Side-chain changes in a minibinder against a Clostridium phage regulatory protein

The target is a phage regulatory protein from Clostridium, possibly a single domain of it: MNKLSVLNKKELTITSVELVDIINEFRKLEGNRAELQHKSFIAKIKNELETLKNLKISQQNIFPSNYIDSRGKQQPCYELTRDGMLQMLNSESALVRYKTVEYINKLESHIKMHQITNEEQFENIDHFKKEQLQLQFVVDMLKVNDGSKIKMLKEFNEAHNLTTQYLPDYTEEKITKSLSALIKEYKVPLSAIKMNNILIELGILEEKKELLRAKELKNINH

The starting binder has 65 residues: SRIYVRFVRNKKGKVHTLIMDADKQSVSYDGKTIELEDDDGNPVKLSPVQLILVFRIVITAIQNQ

Predicted structure:
């Protein structure tokens, strides 16, 4: 148990157990392909890491972890970042690589959109201030005429919309659309409403507070 | 029979245990287990790609607590 990693919000990681299952699903698209065994995948990762170690290459894309097998026993595996997953797909067919990369990119986009929206709201304020200072510096240094100043300011204001927030409301709506799009794309037979109900039943989401907020946002933005 | 296990830290710093059982098509959160059903209440049979997507959605929800 001591070796099971705790997820934080920084980066998509997928375990070797999960990745093998994804690969095998896409291998089935090629008919009677043999299943990739997790043991074989682990051996391949071990060889890859040993080769990099012998070449004195430090990497942070694939690192040791553990999983719980169906018997409840702790077993070794690996956690892979996006780059680690791409590294280990090299021996798969073009179809399996394309499908797996497409899936991984969609998962990462969902996670990054959620995280980036929060961080970009603060970075957008700082970025906006930096661009404003640079614009002012350029205007002062280049001694542009008043017509050019007005045009540059208009373009800056239109590009940044000083009265529009980098909004919590926009963030939540974008996440909701991303979730619905992924459910539809991968034909998951669970609606967003069903997913919310599952989260409420598990105790992850509070029914009264979260449902009321979601309804208010939908009514405003429809 | 595959079981996916993650320990997930929420915004308050508390760590929760999330388990997805691909054979039972169930999700467990801190020991509370629910079997996944479609919108009509029928048992589901999600492929690993679909199941891991659901797993990631739940992880994100926990992280945002």
């Amino acid at each position: 148990m001591n070796k099971l990693s705790v997820l934080n919000k920084k980066e998509l990681t997928i375990t070797s157990v999960e990745l093998v299952d994804i690969i095998n699903e896409f291998r089935k698209l090629e008919g009677n392909r043999a299943e990739l065994q997790h043991k074989s995948f682990i051996a391949k990762i071990k060889n890859e890491l040993e080769t990099l170690k012998n070449l004195k290459i430090s990497q942070q894309n694939i690192f040791p972890s553990n999983y719980i097998d169906s018997r409840g026993k702790q077993q070794p595996c690996y956690e892979l970042t996006r780059d680690g997953m791409l590294q280990m797909l090299n021996s798969e067919s073009a179809l399996v690589r394309y499908k797996t990369v497409e899936y991984i990119n969609k998962l990462e986009s969902h996670i990054k959109m959620h995280q980036i929206t929060n961080e970009e709201q603060f970075e957008n304020i700082d970025h906006f201030k930096k661009e404003q200072l640079q614009l002012q510096f350029v205007v002062d240094m280049l001694k542009v005429n008043d017509g050019s100043k007005i045009k540059m300011l208009k373009e800056f204001n239109e590009a940044h919309n000083l009265t529009t927030q980098y909004l919590p409301d926009y963030t939540e709506e974008k996440i909701t659309k991303s979730l619905s799009a992924l459910i539809k794309e991968y034909k998951v037979p669970l609606s967003a409403i069903k997913m919310n109900n599952i989260l409420i039943e598990l105790g992850i989401l509070e029914e009264k507070k979260e449902l009321l907020r979601a309804k208010e946002l939908k009514n405003i933005n429809h | 029979s595959r079981i996916y296990v993650r320990f997930v830290r929420n915004k308050k710093g508390k760590v929760h245990t999330l388990i997805m059982d691909a054979d039972k098509q169930s999700v467990s959160y801190d020991g509370k287990t629910i079997e996944l059903e479609d919108d009509d209440g029928n048992p589901v049979k999600l492929s690993p790609v679909q199941l891991i997507l659901v797993f990631r959605i739940v992880i994100t929800a926990i992280q945002n607590q």

The binder's helix lies against target helices bearing I22, Y103, Y186 and M195. Its first strand pairs with the target's loop at L7, near the acidic E18, D21 and E79, while its third and fourth strands cover the target's L202. All structures and effects on binding described here are computed, not measured. Each mutant is built from, and compared with, the best design so far, called the reference.

Changing P to T at position 48 likely makes the binder much looser than the reference. P48 begins the binder's helix and rests on the target's D21. Threonine keeps that contact and adds the target's E25, but neighboring V49 loses the target's I22 and Y186. The rigid proline may help seat this turn.

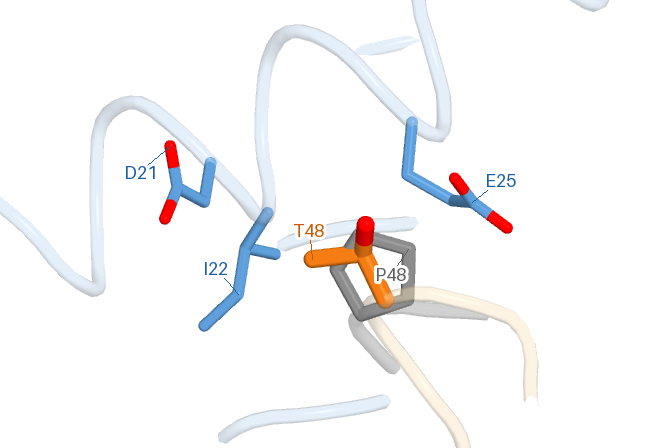
P to T at position 48 beside target D21, I22 and E25, with the old side chain gray, the new orange and target residues blue. Throughout, dashed lines are the polar contacts of just the one model drawn; the text counts only contacts that most of the models share.

With R to S at position 6, the target is predicted to be engaged far worse. From the first strand, R6 forms salt bridges with the target's E18 and E79 and hydrogen bonds with its T13. Short, uncharged serine holds none of these, and the binder shifts, suggesting that arginine is an anchor.

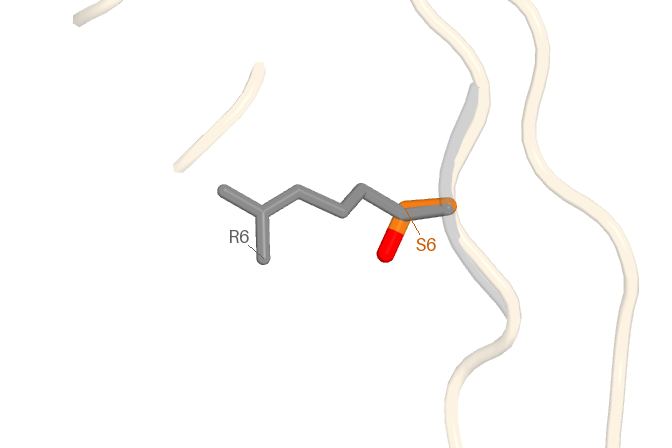
R to S at position 6, with the old binder laid onto the new pose.

If the binder takes on E to K at position 37 and D to G at position 38, its engagement will likely be enhanced. Loop residue 38 gives up packing on the target's P189, and both new residues only graze the target. The contacts do not explain the gain, and neither change can be credited alone. This mutant becomes the reference.

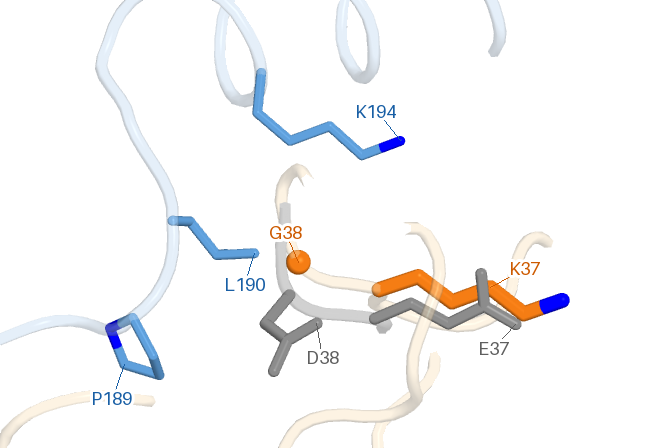
E to K at position 37 and D to G at position 38, near target P189, L190 and K194.

Changing Q to F at position 50 likely loosens binding greatly. In the helix, Q50 hydrogen bonds to the target's backbone at Y186 and K187. The mutant cannot be placed reliably, perhaps because a bulky ring cannot supply those bonds.

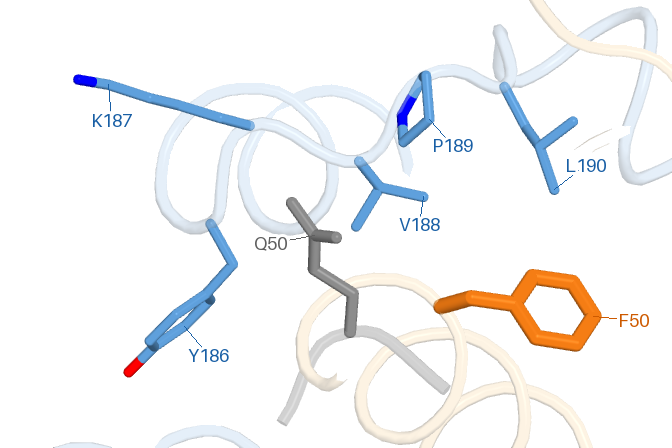
Q to F at position 50, overlaid on the earlier pose, with target Y186, K187, V188, P189 and L190.

With R to Y at position 56, the modelled binder engages the target better than the reference does. Arginine at this helix position lies against the target's L12 and L107. Tyrosine packs against the target's L12, I14 and E18 and hydrogen bonds to its E18 and T13 backbone. A ring tipped with a hydroxyl seems to suit this partly greasy, partly polar patch. The change is carried forward.

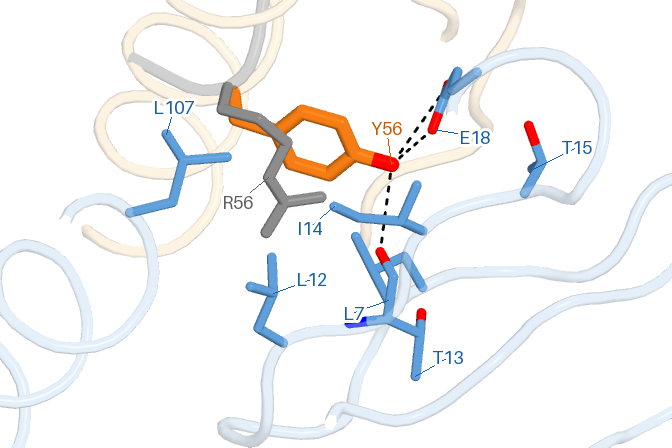
R to Y at position 56, among target L7, L12, T13, I14, T15, E18 and L107.

If the binder adopts F to Y at position 7 and V to P at position 49, engagement will likely be impaired. Strand residue 7 loses the target's L4. Helix residue 49 loses the target's I22 and a backbone hydrogen bond to its E25, consistent with proline lacking an amide hydrogen. Either change could be responsible.

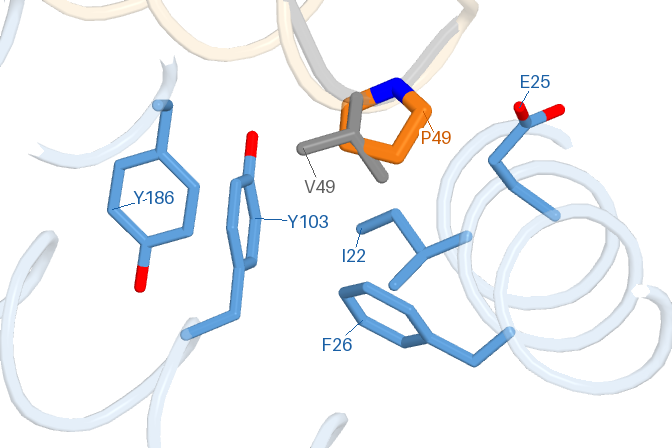
V to P at position 49, with target I22, E25, F26, Y103 and Y186.

Changing V to E at position 8 is expected to give a far looser binder. V8, in the first strand, only brushes the target's L7, and the mutant has no dependable pose. Contacts offer little explanation, though a charge might unsettle the strand.

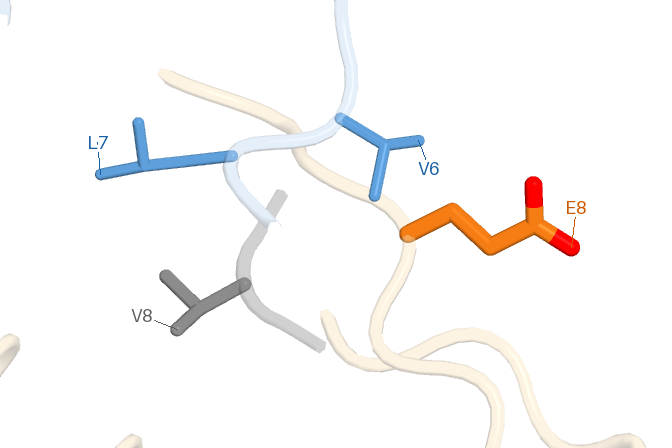
V to E at position 8, overlaid on the earlier pose, with target V6 and L7.

With S to Y at position 47, predicted engagement falls far below the reference's. S47, just before the helix, hydrogen bonds to the target's E25. No convincing complex emerges with tyrosine, which may be too large here.

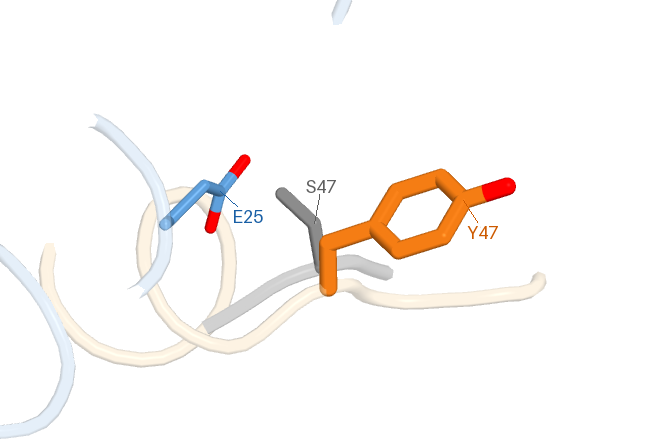
S to Y at position 47, overlaid on the earlier pose, with target E25.

If the binder takes on T to R at position 17, its engagement will likely improve. Neither residue at this second-strand position makes lasting contact with the target, so the interface shows no clear cause. The change joins the reference.

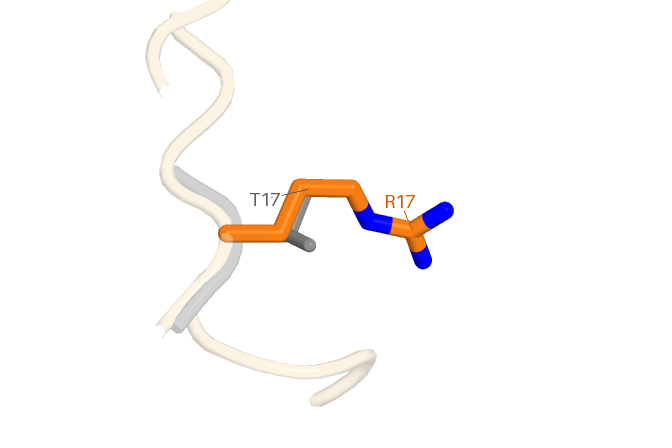
T to R at position 17, with no target residue close enough to draw.

Changing F to M at position 7 likely makes the binder neither tighter nor looser. Methionine keeps the packing against the target's L4 and V6 and the backbone pairing with its L7, so a ring appears unnecessary. The reference keeps F7.

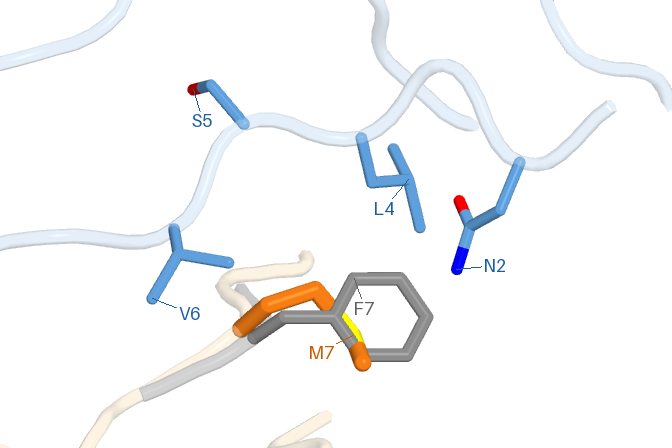
F to M at position 7, beside target N2, L4, S5 and V6.

With R to Y at position 6 and K to R at position 32, computed engagement is far worse. In the reference, R6 bonds to the target's T13 and E79, and K32, in the fourth strand, to its E201 backbone. The mutant's placement is uncertain. Losing R6 is a plausible cause, but the change at 32 is not tested alone.

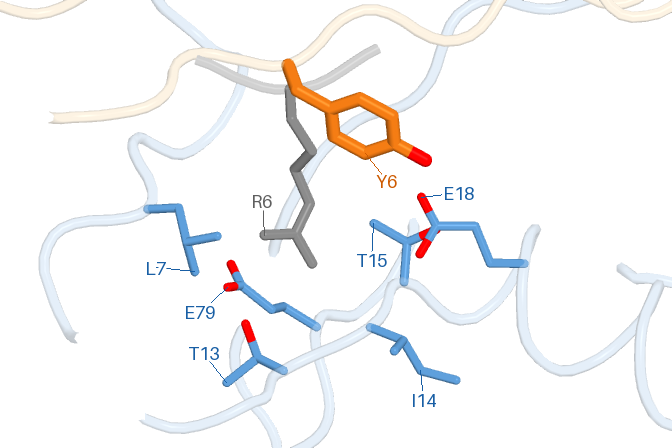
R to Y at position 6, overlaid on the earlier pose, with target residues including T13, E18 and E79.

Given R to N at position 6, engagement will likely be severely impaired. Asparagine keeps neither the hydrogen bonds to the target's T13 nor the salt bridge to its E79. Polarity alone apparently cannot replace arginine's reach and charge.

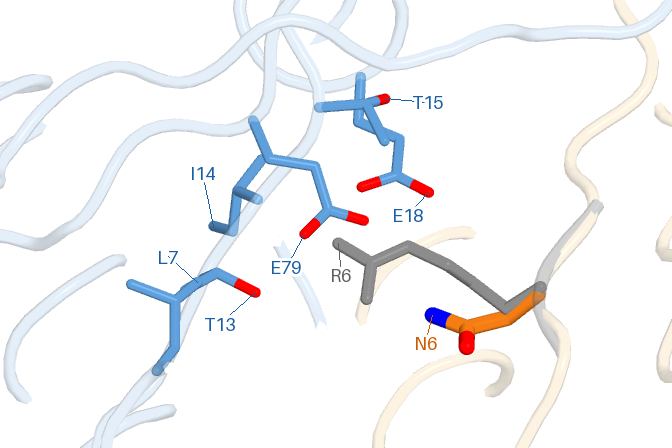
R to N at position 6, with target residues including T13, E18 and E79.

Changing V to F at position 49 likely makes a much looser binder. The ring still meets the target's I22, F26 and Y103 but loses its Y186, and binder residues 47 and 49 both lose hydrogen bonds to the target's E25. Extra bulk may displace the start of the helix.

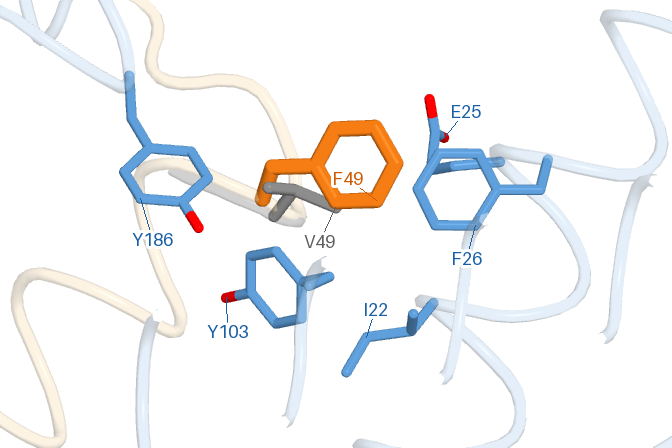
V to F at position 49, among target I22, E25, F26, Y103 and Y186.

With Y to E at position 29 and F to M at position 55, the target is expected to be held far less well. Y29, in the third strand, covers the target's L202 and I204, whereas glutamate keeps only L202. Helix residue 55 loses a marginal contact with the target's E18, and the binder shifts. Charge on a hydrophobic patch may be costly, though the two effects cannot be separated.

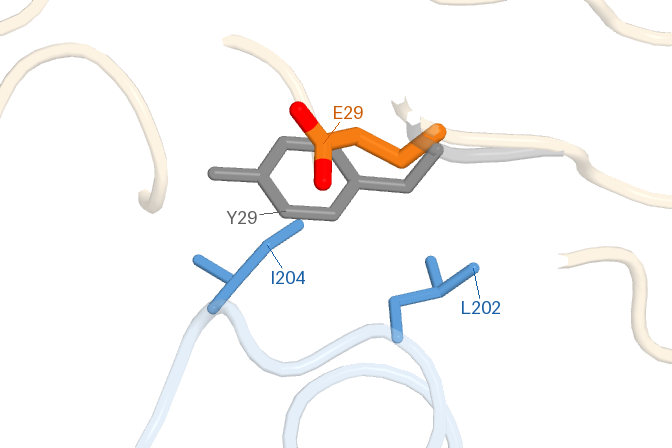
Y to E at position 29 near target L202 and I204, with the old binder laid onto the new pose.

If the binder adopts F to R at position 7, engagement will likely suffer. Packing against the target's L4 and V6 disappears, as does this residue's backbone bond to the target's L7. That nonpolar surface seems a poor partner for a charged side chain.

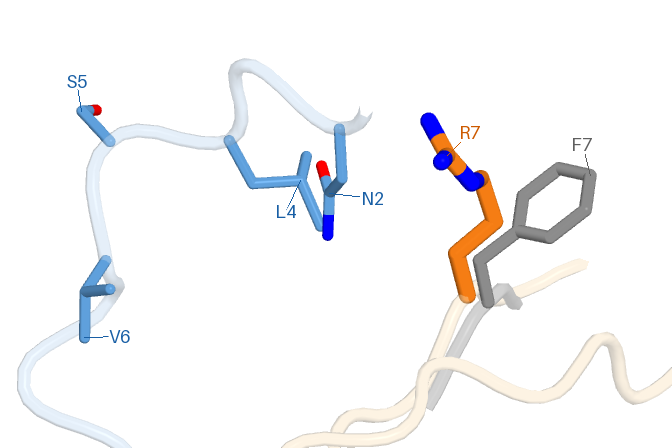
F to R at position 7, beside target N2, L4, S5 and V6.

Changing Y to L at position 29 likely leaves binding about as tight as before. Leucine still covers the target's L202 and I204, suggesting that hydrophobic contact is what counts here. The reference keeps Y29.

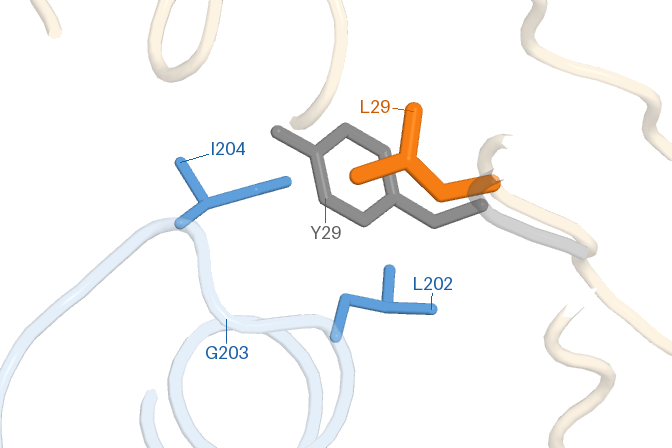
Y to L at position 29, with target L202, G203 and I204.

With S to I at position 47 and Q to E at position 50, the target is predicted to be engaged much worse. Isoleucine loses the hydrogen bond to the target's E25. Glutamate still touches the target's V188 but, lacking glutamine's donor group, drops the bonds to its Y186 and K187 backbone. Either loss may matter.

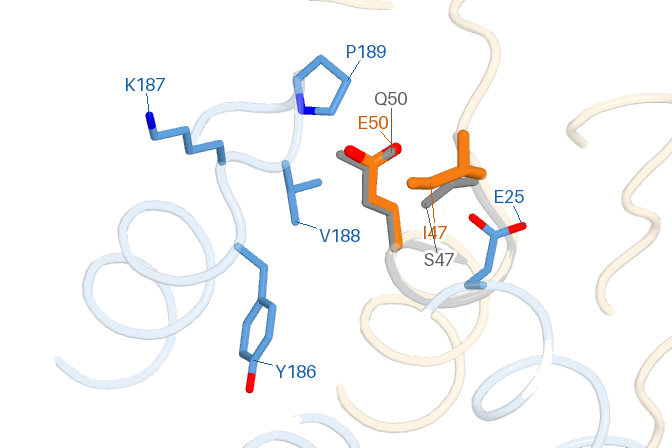
S to I at position 47 and Q to E at position 50, with target E25, Y186, K187, V188 and P189.

If the binder takes on V to I at position 8 and R to Y at position 9, engagement will likely be greatly weakened. In the reference's first strand, V8 skims the target's L7, while R9 hydrogen bonds to its L7 backbone and N8. Without a trustworthy pose for the mutant, the cause stays open.

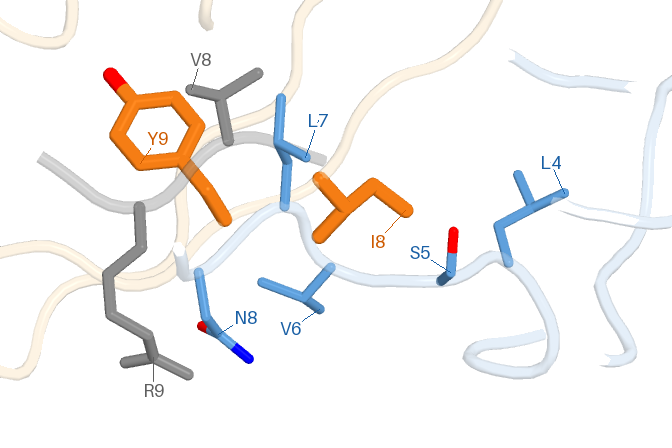
V to I at position 8 and R to Y at position 9, overlaid on the earlier pose, with target L4 through N8.

The best design, predicted to bind far better than the start, combines T to R at position 17, E to K at position 37, D to G at position 38 and R to Y at position 56: SRIYVRFVRNKKGKVHRLIMDADKQSVSYDGKTIELKGDDGNPVKLSPVQLILVFYIVITAIQNQ

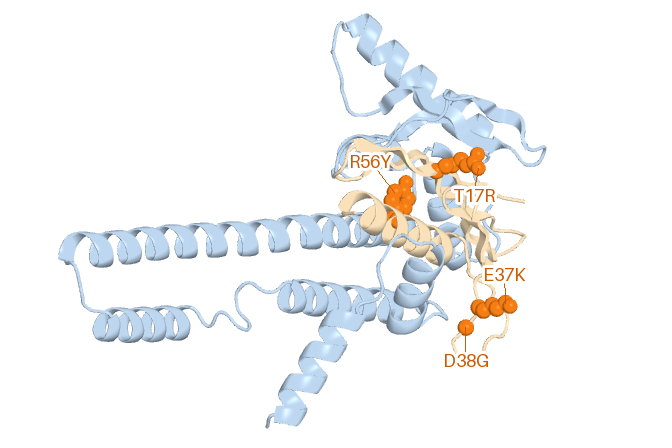
The final complex, with the target pale blue, the binder pale orange and changed side chains as orange spheres.

The predictions favor a binder with arginine at position 6, reaching the target's T13 and E79, and tyrosine at 56, combining packing with hydrogen bonds around the target's I14 and E18. Binder positions 7 and 29 suit hydrophobic side chains, with methionine and leucine respectively serving about as well as the rings. Around the start of the binder's helix, the preference is for small, polar S47, rigid P48, compact V49 and a hydrogen bond donor in Q50. Its R17 and the pair K37 and G38 are also favored, for reasons the contacts leave unclear. The predictions argue against replacing the binder's R6 or P48, putting charge at 7, 8 and possibly 29, or placing aromatic bulk at 47, 49 or 50.